# Shaping an antibody interface for ribosomal protein bL27

The target is large ribosomal subunit protein bL27 from Karelsulcia muelleri.

Target sequence: MAHKKGVGSSRNGRDSFSKRLGVKLFGGQIAKPGSIIIRQRGTKHHPKKNVYMGKDHTIHSLIYGKILFKKTNKKKSFISVIPI

Starting antibody Fv, with heavy and light chains each numbered sequentially: VH: EVQLVQSGAEVKKPGSSVKVSCKASGGTLSSSYISWVRQAPGQGLEWMGGIIAKYGFPNYAQKFQGRVTITADESTSTAYMELSSLRSEDTAVYYCARGKNILEGFDSWGQGTLVTVSS VL: NFMLTQPHSVSESPGKTVTISCTRSSGSIDRDYVYWYQQRPGSAPTTVIYRDDKRPSGVPDRFSGSIDSSSNSASLTISGLKTEDEADYYCQSTDSSSQVWVFGGGTKLTVL

Predicted structure:
């Protein structure tokens, strides 16, 4: 059954993951170690300080701290967590 | 390279508790994630829980929630696992294992501690 | 959470190649890295593959890891089998959404 995407997709879970994408914690909120900050399919947001990008591009906090979103020159968006 | 050295074997009665230590050398526990994994005789590996020593945030496998307490003492570079209300099926070798962070698998394993629970 | 399913045992002759599978029950195998541990009798586990397909220093290149998205599985392949490869092998992954570490049931490799 190789690569039959789209057929019965709602039961296979392949498409249900995309319904859960997006920012889960916003700038200024407090994250704890392991917290999901954003789910994404690609690298629209990039990890910077004290965050970890998993294999599926989900960004997690590594520490307890305050979330910071920063755009540089309108090209890239970065996520950091700053210690409290 | 971090080396993990665990406390010695223990024999316990049902209903009692056991506390196993895991001391790191050649590095610090700090932001490392220290997990506890057990193995009953002839059985596979079973994750029990873990902690980030610096922040003191344990998490536990659902099976052990309420019976296991995982702590760390950063000043001595030692993590601890305490299992209460022991039963004979808790007889196992208990390992500590270290990952670089809360989301990585393990790069170091302790030598294991045999805990025997018998009447 | 998901389960990781491994064959209970595999066997092969010295010098041959063996592959041990690790199938994820729910969610994509591509979401979370897979790790492989070797446990010789009477010894603590040691890591032979990390992050799907990478070898720690000191692990021979005859050990390799791979991912097959279509079967939702990971594989450990050991080529040029030696008698010292006789051990139990465990796959492991982390459910990153809940920070739960999941082990496969383990595979006993016999080298005959």

All structures and binding effects described here are computed, not measured.

## The CDR3 loops and light CDR1

Heavy Leu103 rests against target Tyr52 and His60. Light Arg31 forms a salt bridge with target Asp56 near target Arg39, and light Gln99 hydrogen-bonds to the backbone of target Gly34. What's the binding verdict on heavy L103F with light R31N and Q99G?

Result: No real change is predicted, and the starting design remains the current lead. Heavy Phe103 adds target Gly34 and Leu62, and light Asn31 hydrogen-bonds to target Lys19. These gains may offset the lost salt bridge and the contacts given up by light Gly99 and heavy Glu104.

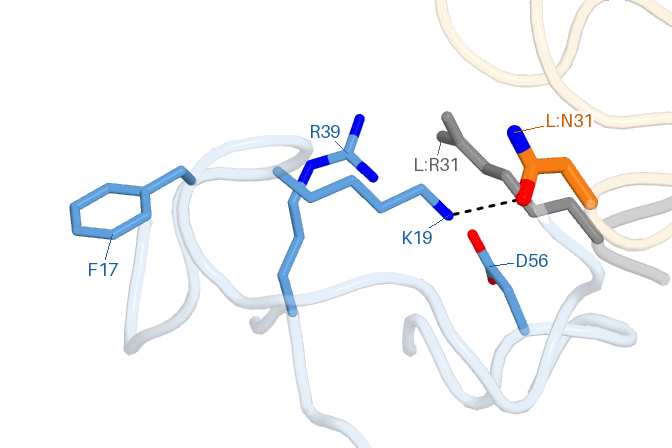
Light R31N near target Lys19, Arg39 and Asp56, with the old side chain gray, the new one orange and target residues blue. Throughout, dashed lines are the polar contacts of just the one model drawn; a bond that most other predictions lack is treated as absent in the text.

Heavy Tyr55 touches target Ile63, while light Arg31 pairs with target Asp56. Are heavy Y55W and light R31H tolerated without loss of affinity?

Result: Yes, predicted affinity is about the same, and neither change is kept. Heavy Trp55 also reaches target Pro83, while light His31 touches target Asp56 without a salt bridge. Less repulsion from target Arg39 may compensate.

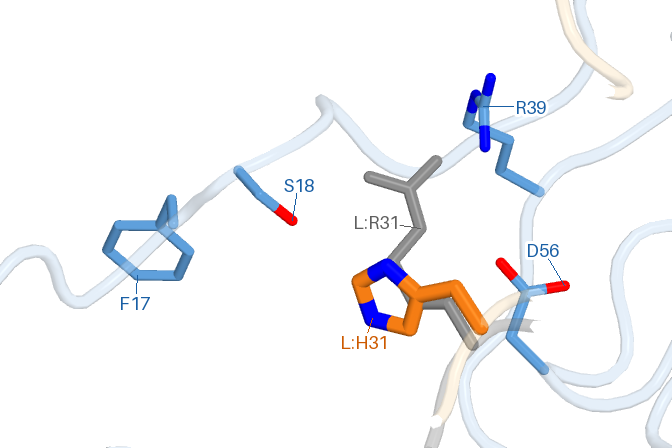
Light R31H near target Phe17, Arg39 and Asp56.

## Around target Pro33 and Gly34

Heavy Phe57 lies against target Pro33 and Tyr64, and light Gln99 against target Gly34. How do heavy F57Y and light Q99S alter binding?

Result: They slightly erode predicted binding and are dropped. The modelled placement is too uncertain to explain why.

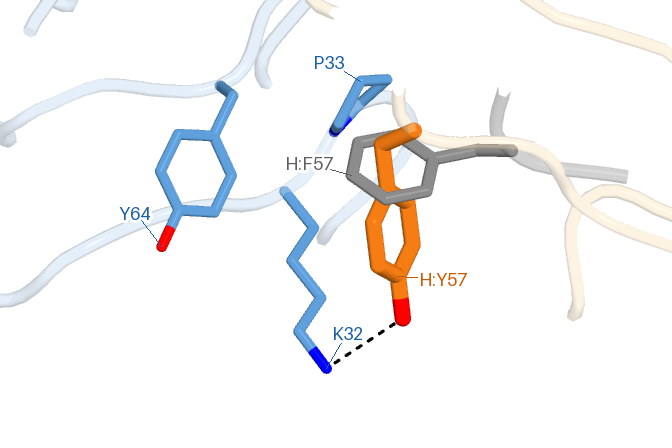
Heavy F57Y near target Lys32, Pro33 and Tyr64.

Heavy Leu103 contacts target Tyr52 and His60, and light Gln99 bonds to target Gly34. What's the verdict on heavy L103F with light Q99K?

Result: Unfavorable, with weaker binding predicted, so the current lead stands. No reliable arrangement emerges. Heavy Phe103 appears in an earlier neutral candidate, which casts suspicion on the lysine without isolating it.

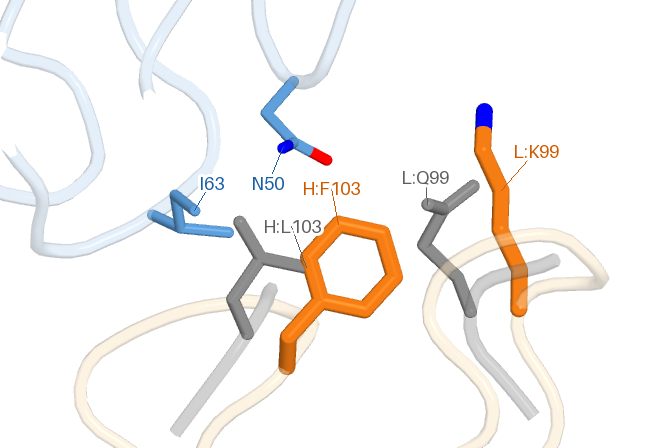
Heavy L103F and light Q99K with target Asn50 and Ile63, the old binder overlaid on the new pose.

Consider again heavy Phe57, on target Pro33 and Tyr64, and light Arg31, paired with target Asp56. Can affinity withstand heavy F57E with light R31V?

Result: Yes, computed affinity is essentially unchanged, and the current lead stays. Heavy Glu57 hydrogen-bonds to target Tyr64, while light Val31 only grazes target Lys55 and Asp56. Heavy Tyr55 now contacts target Pro33, perhaps standing in for the missing ring.

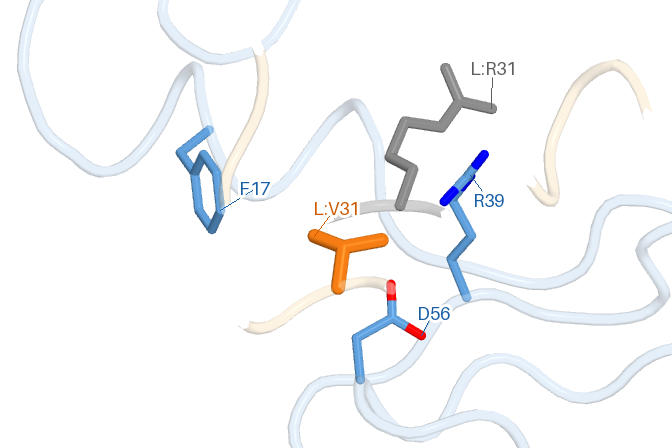
Light R31V near target Phe17, Arg39 and Asp56.

Light Thr94, in CDR3, makes no lasting contact with the target. What does light T94R do to binding?

Result: It boosts predicted binding, and this candidate becomes the current lead. Light Arg94 merely brushes target Gly34, which gains contact with heavy Ile102 and loses its hydrogen bond to light Gln99. The benefit may come from resettled loops, but the contacts do not clearly explain it.

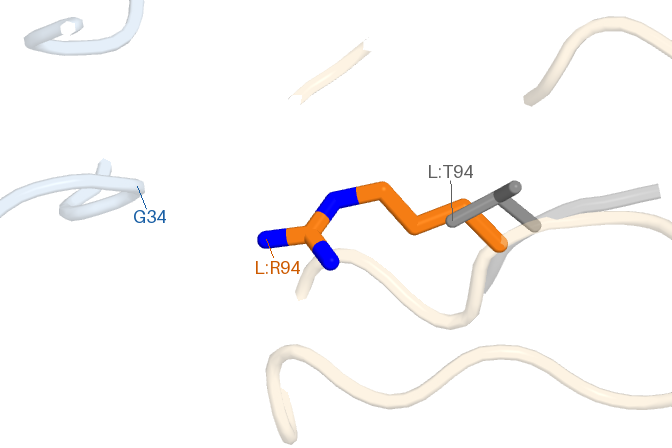
Light T94R beside target Gly34.

## The light loops and target Lys55 and Asp56

Light Asp32 skims target Lys55, and light Gln99 still rests on target Gly34. What's the binding verdict on light D32S with Q99I?

Result: Unfavorable, with far weaker binding predicted, and both changes are discarded. The model offers no trustworthy placement. Removing a negative charge near target Lys55 could hurt, as could the hydrophobic isoleucine.

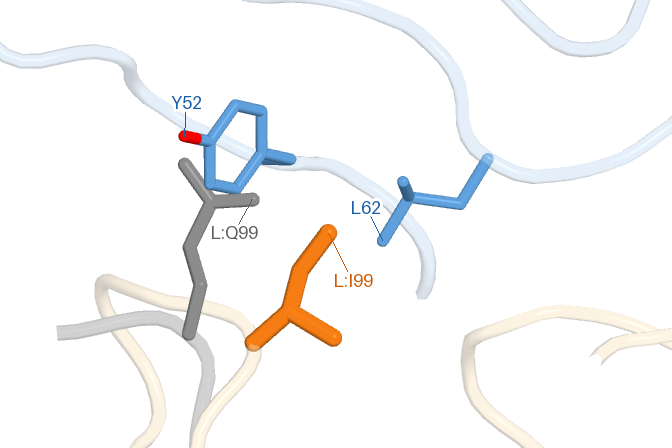
Light Q99I with target Tyr52 and Leu62, the old binder overlaid on the new pose.

Heavy Phe57 now touches target Lys32 and Pro33, and light Gln99 touches target Gly34. Light Arg31 pairs with target Asp56 but sits near target Arg20 and Arg39. Are heavy F57Y, light R31S and light Q99T tolerated?

Result: Yes, predicted affinity even improves slightly, and all three enter the current lead. Heavy Tyr57 adds target Tyr64, while light Ser31 and Thr99 make only faint contact. Light Asp30 gains a salt bridge to target Lys55. Relief of charge repulsion is plausible, though no single change can claim the gain.

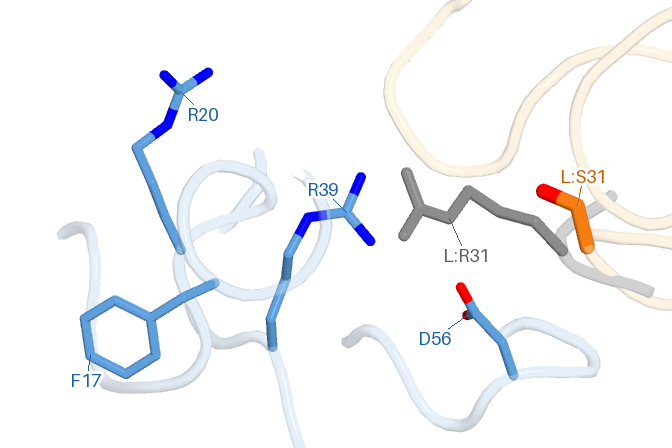
Light R31S near target Arg20, Arg39 and Asp56.

Light Asp32 now hydrogen-bonds to the backbone of target Lys55. How does light D32K affect binding?

Result: It erodes predicted binding, so aspartate stays. Light Lys32 forms a salt bridge with target Asp56, but target Lys55 loses both that backbone bond and its bridge to light Asp30. The acidic contacts with target Lys55 appear to be worth more than the new pairing.

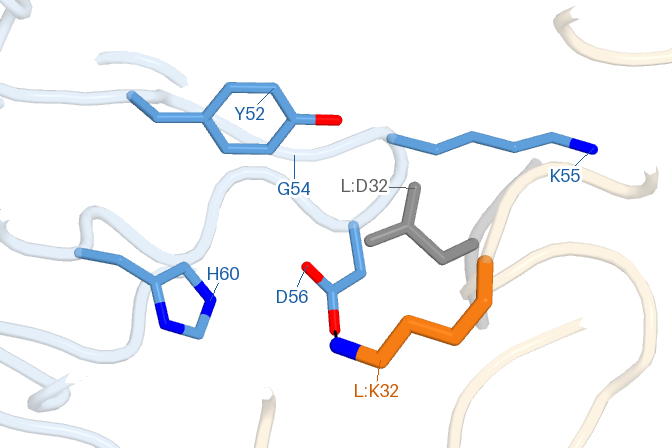
Light D32K near target Tyr52, Lys55 and Asp56.

Light Ser31 makes glancing contact with target Lys55 and Asp56. What's the verdict on restoring arginine through light S31R?

Result: Unfavorable, with much weaker binding expected, so serine remains. No dependable structure shows the cause. Arginine may sit poorly beside target Arg20 and Arg39, but earlier leads carry it, so the penalty seems to depend on the surrounding residues.

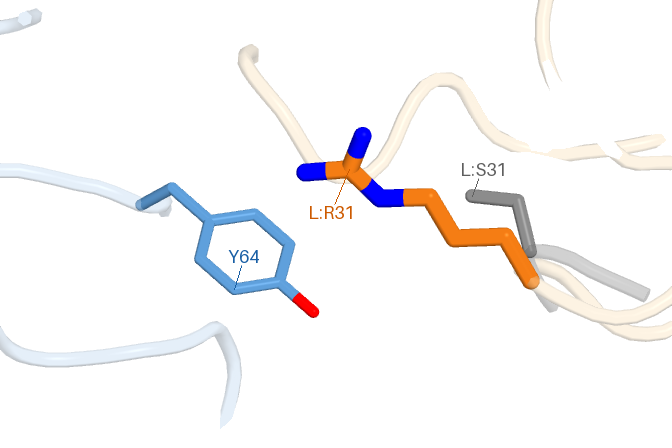
Light S31R with target Tyr64, the old binder overlaid on the new pose.

## The heavy loops and target Leu62 and Ile63

Heavy Tyr55 lies against target Ile63 and Tyr64, and heavy Ile102 against target Pro33. Are heavy Y55W and I102L tolerated without loss of affinity?

Result: Yes, modelled affinity even rises, making this candidate the current lead. Heavy Trp55 keeps only target Ile63, while heavy Leu102 spans target Pro33 and Leu62. Leucine branches farther from the backbone and may fit this hydrophobic patch better, although it is not tested alone.

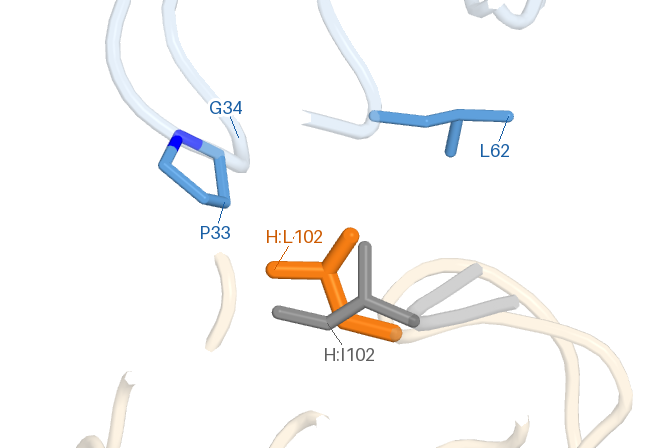
Heavy I102L near target Pro33, Gly34 and Leu62.

## Light CDR1, light CDR3 and heavy CDR2

Light Ser26 and Asp95 have no steady target partners, and light Ser31 grazes target Lys55 and Asp56. How do light S26T, S31K and D95Q alter binding?

Result: They leave predicted binding about as it is and are not kept. The binder shifts, and light Lys31 meets target Asp56. New backbone hydrogen bonds to target Lys55 may balance the loss of the light Asp30 salt bridge and the bond from light Ser96 to target Arg39. Positive charge at light 31 thus seems acceptable in some settings.

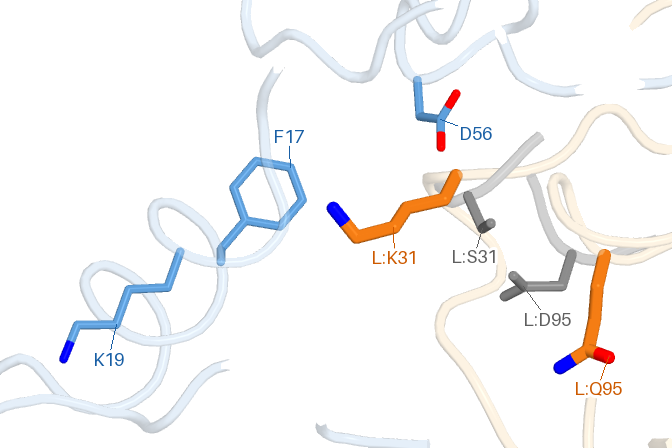
Light S31K and D95Q with target Phe17, Lys19 and Asp56.

Heavy Trp55 contacts target Ile63, heavy Tyr57 contacts target Pro33, and light Thr99 brushes target Gly34. What's the verdict on heavy W55Y and Y57F with light T99L?

Result: Unfavorable, with weaker computed binding, so the current lead holds. Heavy Tyr55 and light Leu99 keep the same partners, but the binder moves and heavy Phe57 meets target Lys32 instead. Light Ser96 loses its hydrogen bonds to target Arg39, Asp56 and His60, which may explain the decline.

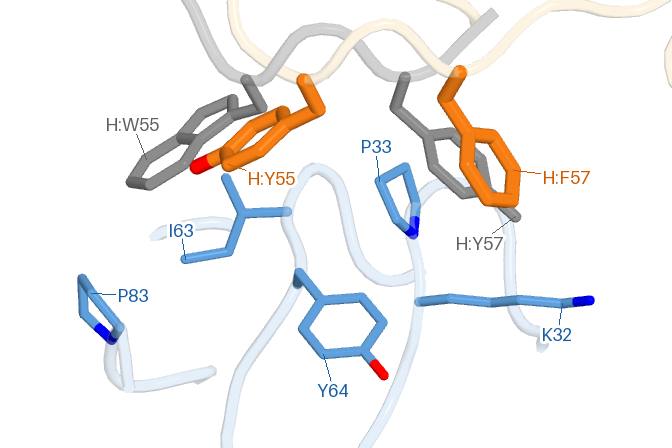
Heavy W55Y and Y57F near target Lys32, Pro33, Ile63 and Tyr64.

Light Asp32 still bonds to the backbone of target Lys55. Is light D32I tolerated without loss of affinity?

Result: No, predicted affinity falls, and the change is dropped. Isoleucine's side chain cannot hydrogen-bond and scarcely reaches target Lys55. As the binder shifts, light Asp30 loses its salt bridge and light Ser96 its bonds to target Arg39 and Asp56. The aspartate probably helps hold this polar network together.

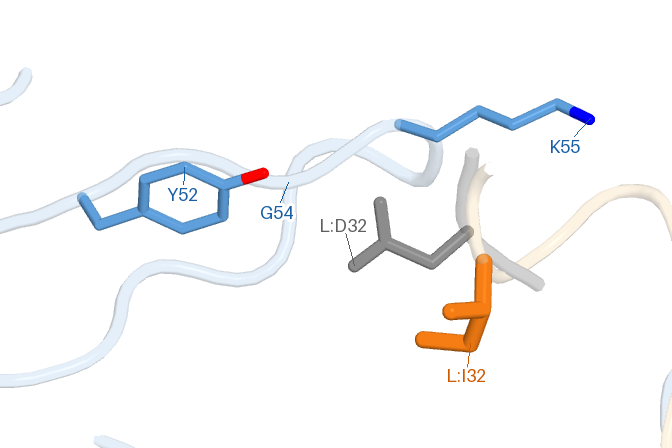
Light D32I near target Tyr52, Gly54 and Lys55.

## The whole interface

The best design carries heavy Y55W, F57Y and I102L with light R31S, T94R and Q99T. It is predicted to bind far better than the start, with moderate confidence in the modelled interface.

Final sequence: VH: EVQLVQSGAEVKKPGSSVKVSCKASGGTLSSSYISWVRQAPGQGLEWMGGIIAKWGYPNYAQKFQGRVTITADESTSTAYMELSSLRSEDTAVYYCARGKNLLEGFDSWGQGTLVTVSS VL: NFMLTQPHSVSESPGKTVTISCTRSSGSIDSDYVYWYQQRPGSAPTTVIYRDDKRPSGVPDRFSGSIDSSSNSASLTISGLKTEDEADYYCQSRDSSSTVWVFGGGTKLTVL

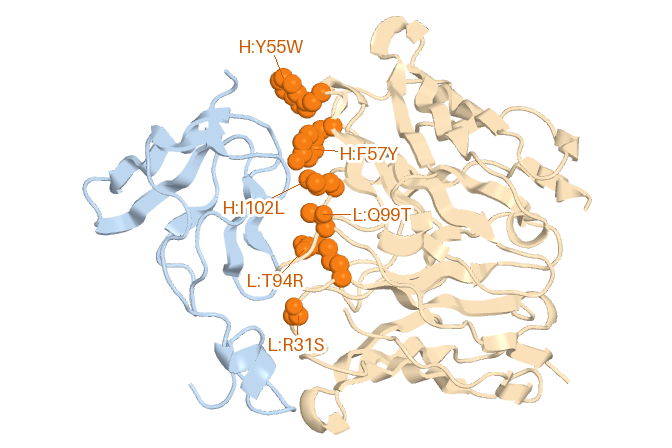
The whole final complex, with the target pale blue, the binder pale orange and side chains that differ from the start as orange spheres.

What does this target want? On the heavy chain, the predictions favor hydrophobic and aromatic side chains: Ile52 and Tyr57 on target Pro33, Trp55 on target Ile63, Leu102 across target Pro33 and Leu62, and Leu103 on target Tyr52 and His60.

On the light chain, they favor acidic Asp30, Asp32 and Asp52 around target Lys55, with light Tyr33 packed alongside and light Ser96 hydrogen-bonding to target Arg39, Asp56 and His60. They also favor light Arg94 despite its scant contact and, in the final setting, small polar residues at light 31 and 99.

The predictions argue against replacing light Asp32 or restoring light Arg31 on its own. Lysine, isoleucine and leucine at light 99 also deserve caution, although each fares poorly in the company of other changes and none is tested alone.